# Nanobody recognition of a rhodanese-like domain

The target is a rhodanese-like domain-containing protein from Bdellovibrionota, and the sequence used may be a single domain of it.

Target sequence: MSNTMMTLKEFHDSHLKLGKNDVILDVRNPGEYQEAHIANALNIPVTEVGSHADELKKYDHVYIHCKRGGRAKTAFDILSGAGLNNLVCVHDAGMDVWIESGYQVVRG

Starting nanobody (VHH): QVQLVESGGGLVQAGGSLRLSCAASGYTFIFDLMGWYRQAPGKERELVAGIFLDVGVTYYADSVKGRFTISRDNAKNTVYLQMNSLKPEDTAVYYCAAFNFDDDGGYYWGQGTQVTVSS

Predicted structure:
């Protein structure tokens, strides 16, 4: 039970095998999310993520990603500081590389 | 070039107070986030407090809630950390951090200022 880091490649390789009580958390702004996002990802902008700490504690794992990794690390630090121990931070890249790599997205 | 300069650290007895300042200079852009991390010997750097500068939203680690307050000077690129009811466990080097959401270079860091809380 500890917070961990993973690369975007590791996340892509495993993201279709996540458990039913896992969540993919996109901490970008809503406009970025609407343009393209990972299927079933929950969007909570990084500026709001702290107010959702109690809700996010209830998942088995929270996989945090953003555009390039920086906001994901910020959200990871905020939630870790709020006592969450179920966090997985996608730290080295994000949706820019996801899209450039041709990985599947949803729009809207 | 961007520089973050911390001040206000020092030695204080348990129960005492300190006020840290961080001034940002050399800017060609506006930060989205400024805040404070700390690192004790042998430990990883950890979040203390931060503020999202546009919306004014603050956040705190549970370990400092109710004792520390982050604030900013609206006229300057400066943030403050008021640290009250200090405990020996708060002993660390305190680093100012700043971040721009569009920047892919990561966090900007200050040089750090030592805070030592004696029992």

The site is a helix and its neighbouring loops. The target helix runs from basic R71 and K73, through T74 and acidic D77, to nonpolar I78, G81 and A82, while the loops supply V46, T47 and R68. Numbering is sequential along each chain and follows no antibody scheme.

In the starting binder, framework Y37 hydrogen-bonds to target D77, while binder L47, A61 and D62 cover the far end of the helix. In CDR2, F52 lies across target V46, T47, T74 and I78, and CDR3 reaches toward the basic end of the site.

All structures here are computed, so every effect on binding is a prediction, not a measurement. Each mutant is built on and compared with the template, the best design up to that point.

## D103S/Y107R

The CDR3 pair D103S/Y107R is predicted to be helpful. Arginine at 107 keeps the tyrosine's hydrogen bond to target T74 and also lies against target K73, despite their like charges. Position 103 has no lasting contact as either residue. Elsewhere in the loop, the backbone of D102 gains a hydrogen bond to target R68, binder F101 trades target V46 for T74, and binder F99 and D104 lose packing. Neither change can be credited alone, and both enter the template.

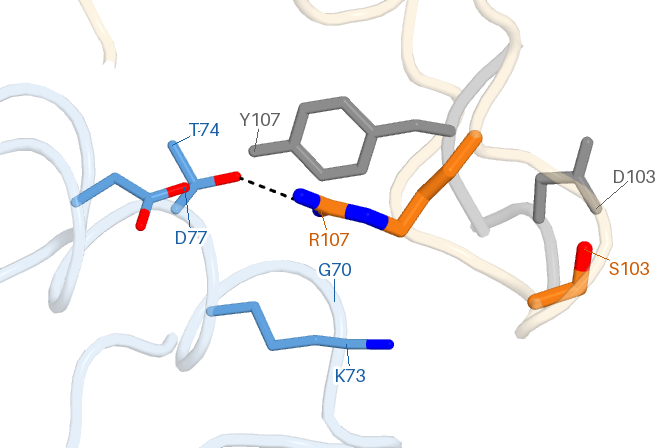
Y107R and D103S near target G70, K73, T74 and D77, with old side chains gray, new ones orange and target residues blue. In every panel, a dashed line is a polar contact in that particular model; the description keeps to bonds found in a majority of the models.

## V57N/F99R

With V57N/F99R, predicted affinity decreases. Both original residues only graze the target. Now N57 in CDR2 hydrogen-bonds to the backbone of target T47, and R99 in CDR3 to target T74. However, R99 also brings a positive charge near target K73, and binder R107 loses its contact with that lysine. Crowded charges may cost more than the new hydrogen bonds return. The template is kept.

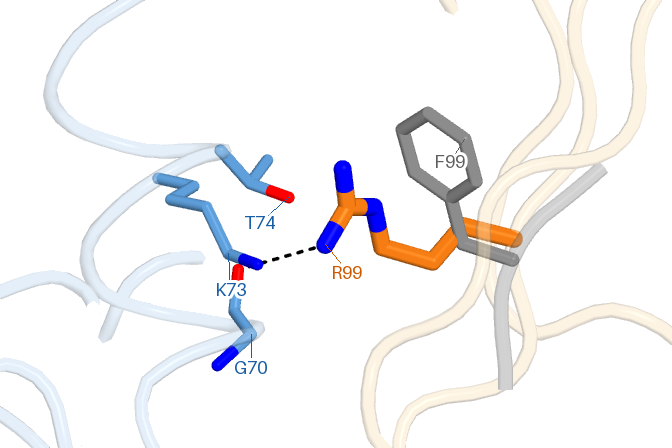
F99R beside target G70, K73 and T74.

## F52Y/Y59K/F101Y/D104S

F52Y/Y59K/F101Y/D104S gives a large predicted loss and is set aside. In the template, binder F52 and Y59 share target I78, binder F101 rests on target R71 and T74, and binder D104 brushes target R68. The mutant has no reliable modelled position, so its contacts are unknown. Adding hydroxyls and a charge to mostly nonpolar contacts is a plausible cause.

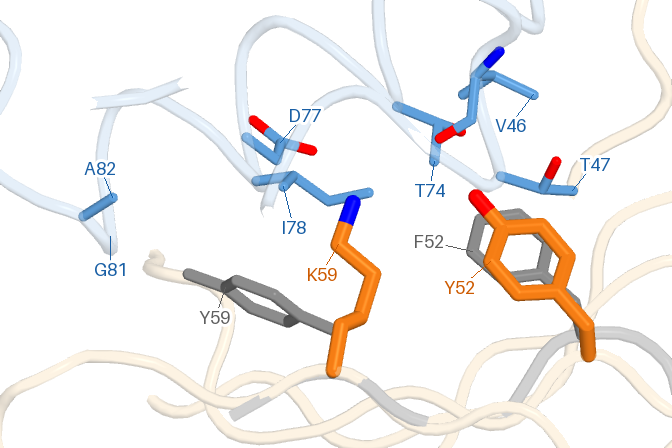
F52Y and Y59K laid onto the template's pose, with target V46, T47, T74, D77 and I78.

## F52V/V57F/Y59R/D102S

Predicted affinity decreases sharply with F52V/V57F/Y59R/D102S. The changes remove both CDR2 rings from target I78, add a ring at the lightly engaged position 57, and alter the residue whose backbone bonds to target R68. No convincing complex emerges. A ring at 57 apparently cannot offset the other changes, and the template stands.

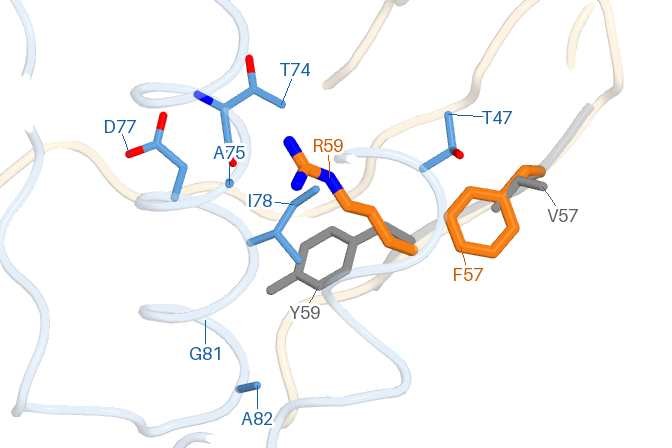
Y59R and V57F superimposed on the template's pose, near target T47, T74, D77, I78 and G81.

## T28I/V57K/F101L/D104A

T28I/V57K/F101L/D104A brings a predicted gain. Where valine scarcely reaches target T47, binder K57 hydrogen-bonds to its backbone and forms a salt bridge with target E48. Lysine has both the length and the charge to suit this loop.

In CDR3, A104 replaces a glancing contact with target R68 by fitting against target G69 and bonding through its own backbone to target K73. Binder L101 retains the contact with target R71 but not T74, and binder R107 gains a hydrogen bond to the backbone of target K73. Position 28 in CDR1 stays off the interface. The contacts point to 57 and 104, although neither is tested alone. All four changes join the template.

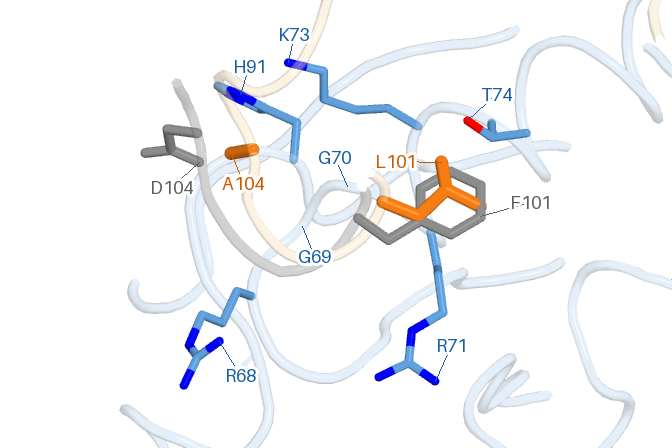
F101L and D104A among target R68, G69, G70, R71, K73 and T74.

## F99L/A104Y

The mutant F99L/A104Y is predicted to be very harmful. Position 99 remains at the fringe of target T74. Binder Y104 lies against target K73 and H91, but gives up alanine's fit on target G69, and the hydrogen bonds from binder 104 and 107 to target K73 disappear. The ring may be too bulky for the loop to sit closely. New contacts from binder Y59 and A61 do not compensate, and the template is unchanged.

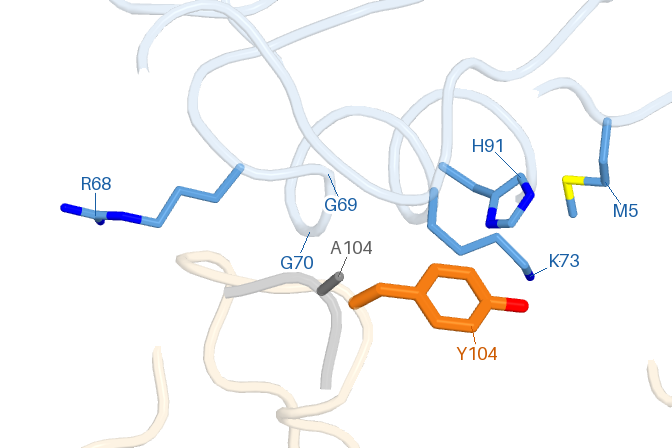
A104Y with target M5, R68, G69, G70, K73 and H91.

## L33M/D102V

A large predicted loss follows L33M/D102V. Methionine in CDR1 makes fuller contact with target T74 than leucine does. Valine at 102, however, loses both the salt bridge and the backbone hydrogen bond to target R68, and binder R107 no longer rests on target K73. Removing the acidic partner of R68 is the likelier cause. Neither change is kept.

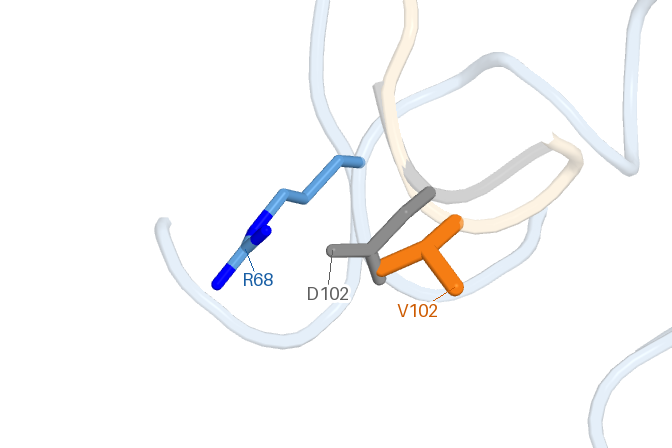
D102V next to target R68.

## F99I/A104P

For F99I/A104P, predicted affinity decreases greatly. Isoleucine at 99, like phenylalanine, only skims target T74. Proline at 104 still meets target G69, but its backbone bond to target K73 is gone, as is the bond from binder R107 to that residue. Proline restricts backbone geometry and may disturb the loop. Hydrogen bonds gained by binder Y59 and L101 are not enough, and the template remains.

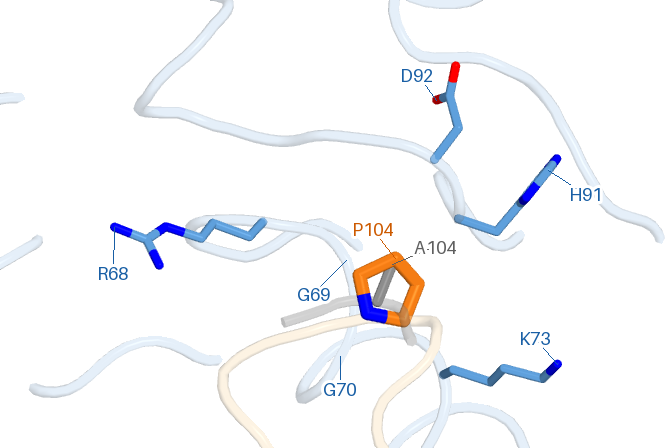
A104P with target R68, G69, G70, K73, H91 and D92.

## F52N/Y59H/L101F/A104D

F52N/Y59H/L101F/A104D is predicted to be strongly harmful and is not carried forward. It restores the starting residues at 101 and 104, and puts smaller, more polar groups where CDR2 covers target V46, T47 and I78. The mutant cannot be placed with confidence. Since the restored residues occur in earlier designs that do form a modelled interface, suspicion falls mainly on CDR2.

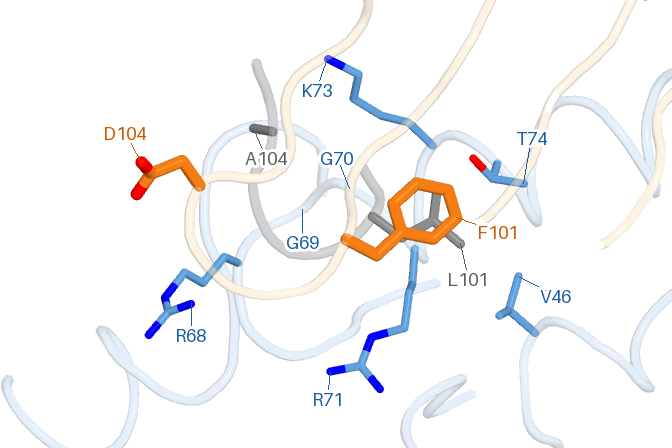
A104D and L101F laid onto the template's pose, with target V46, R68, G69, R71, K73 and T74.

## D102E/R107Y

The pair D102E/R107Y produces a large predicted loss. Glutamate keeps the backbone bond to target R68, but the salt bridge moves to target R71. Tyrosine at 107 hydrogen-bonds to target T74, giving up arginine's salt bridge with target D77 and its contacts with target K73. Binder A104 loses its bond to K73 too. This suggests that arginine helps hold CDR3 against the helix, though the longer acid may share the blame. The template keeps D102 and R107.

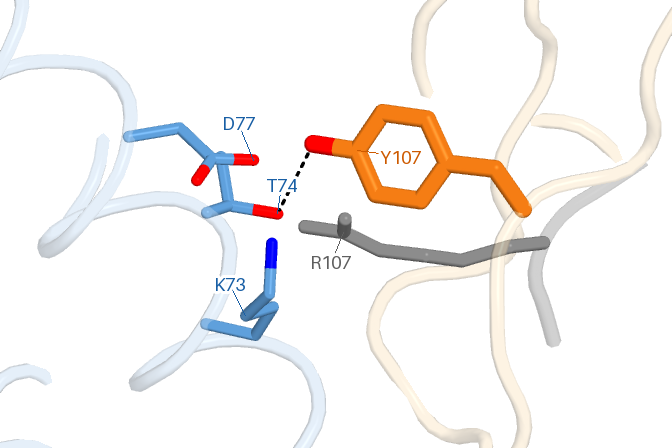
R107Y beside target K73, T74 and D77.

## L101K/A104L

Predicted affinity decreases steeply with L101K/A104L. Lysine still lies along target R71, but now sets like charges together. Leucine at 104 touches target G69 and G70, while binder 104 and 107 both lose their hydrogen bonds to target K73, as in the tyrosine and proline mutants. Repulsion and bulk may each contribute, and the template stays.

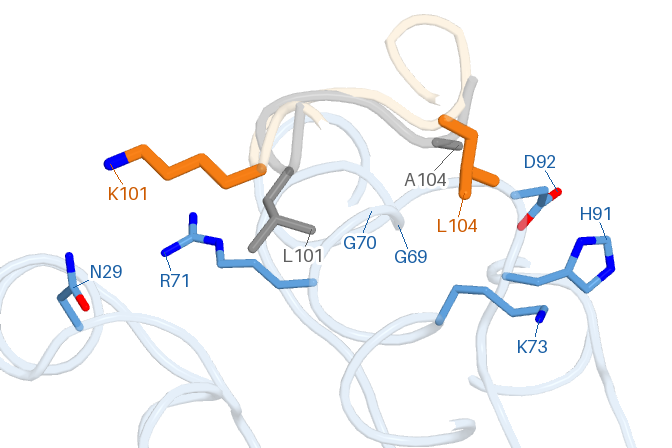
A104L and L101K near target G69, G70, R71, K73, H91 and D92.

## F52L/K57L/Y59F/F99L

F52L/K57L/Y59F/F99L is predicted to be highly harmful and is discarded. No dependable pose is found, so only the old contacts offer clues. Leucine at 57 cannot reproduce lysine's polar bonds to target T47 and E48, and leucine at 52 offers no flat ring to target V46, T47 and I78. Hydrophobicity alone seems insufficient.

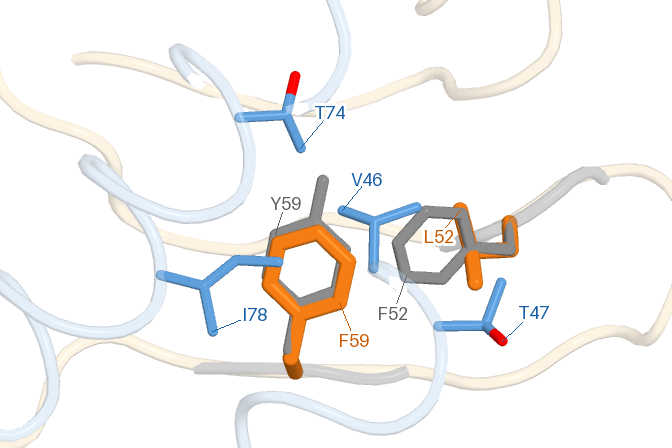
F52L and Y59F overlaid on the template's pose, with target V46, T47, T74 and I78.

## Y59D/F99W/S103G/R107L

The outcome of Y59D/F99W/S103G/R107L is a large predicted loss. An acid replaces the ring on target I78, and leucine removes the charge that pairs with target D77. Positions 99 and 103, both in marginal contact, become bulkier and more flexible respectively. Without a trustworthy complex these effects cannot be separated. The template is retained.

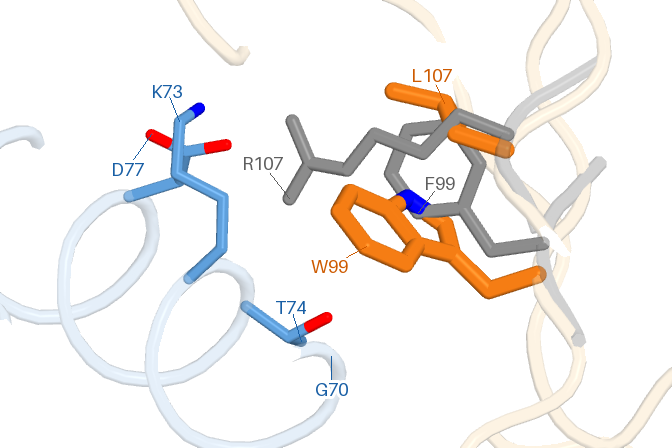
R107L and F99W with target G70, K73, T74 and D77.

## F52I/K57R/Y59F/D102E

With F52I/K57R/Y59F/D102E, predicted affinity decreases markedly. Binder F59 still covers target I78, but binder I52 reaches only target T47. Binder R57 loses the bonds to target T47 and E48, and binder E102 those to target R68. CDR3 gains contacts with target R68 and R71 through other residues but loses its hydrogen bonds to target K73. Each change preserves broad chemical class, so length and shape appear to matter as well. None is kept.

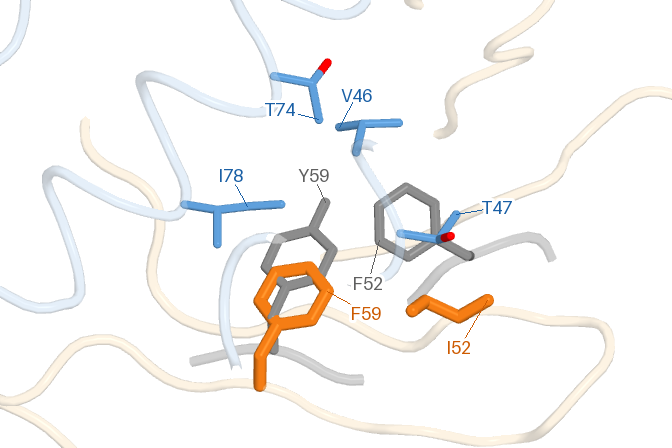
F52I and Y59F beside target V46, T47, T74 and I78.

## V55I/G105N

Predicted affinity increases with V55I/G105N. Valine at 55 in CDR2 has no persistent contact in the template, whereas isoleucine, one carbon larger, reaches target T47. Position 105 in CDR3 stays clear of the target either way. The added packing is the visible explanation, but an effect of asparagine on loop shape cannot be excluded. The template takes both changes.

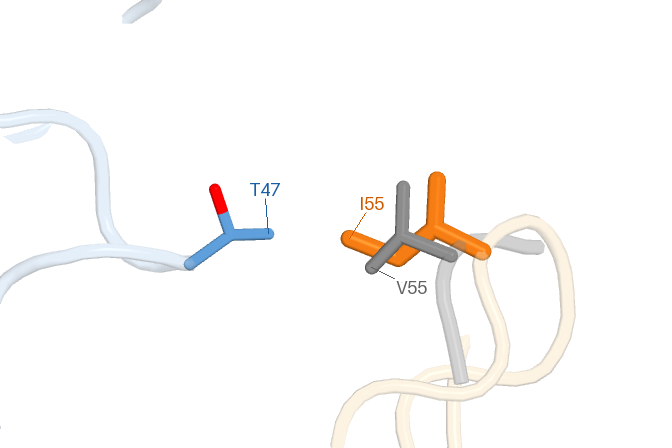
V55I next to target T47.

## L33F/Y59G/F99Y/S103R

L33F/Y59G/F99Y/S103R leads to a large predicted loss. Binder F33 maintains contact with target T74, which binder L101 now also touches, and binder Y99 gains a hydrogen bond to target D77. Position 103 still only brushes target R68 and G70. Glycine at 59 abandons target I78, a plausible main cost, and an extra arginine near the basic patch may add to it. The template is unchanged.

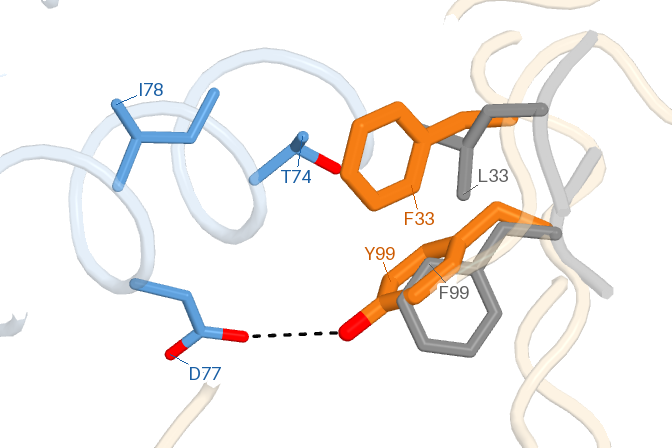
L33F and F99Y with target T74, D77 and I78.

## The resulting design

The best design overall is T28I/V55I/V57K/F101L/D103S/D104A/G105N/Y107R. It shows a large predicted gain over the start, and its interface is modelled with confidence.

Final sequence: QVQLVESGGGLVQAGGSLRLSCAASGYIFIFDLMGWYRQAPGKERELVAGIFLDIGKTYYADSVKGRFTISRDNAKNTVYLQMNSLKPEDTAVYYCAAFNLDSANGRYWGQGTQVTVSS

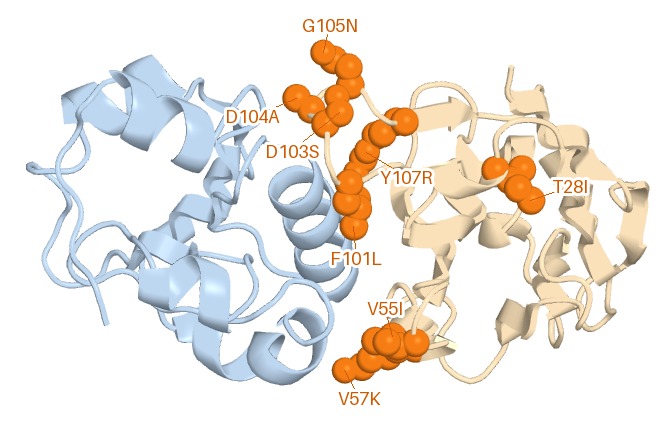
The final complex, with the target pale blue, the binder pale orange and side chains that differ from the start as orange spheres.

## What the target wants

The predictions favor aromatic cover for target V46, T47 and I78, supplied by binder F52 and Y59 and flanked by aliphatic I55. Every mutant that replaces either ring fares much worse, although always alongside other changes. Framework Y37, L47 and D62 hold the helix from target D77 to A82 and are never varied.

Around this core, the models favor charged side chains of suitable reach: lysine at 57 for target E48, arginine at 107 for target D77, and aspartate at 102 near target R68. They also favor leucine at 101 against target R71, and a small alanine at 104, whose backbone bonds to target K73.

The predictions argue against bulk or proline at 104, positive charge at 99 or 101, and smaller or more polar residues at 52 and 59. Even conservative changes deserve caution, since new contacts elsewhere repeatedly fail to offset those lost at target I78, R68 and K73.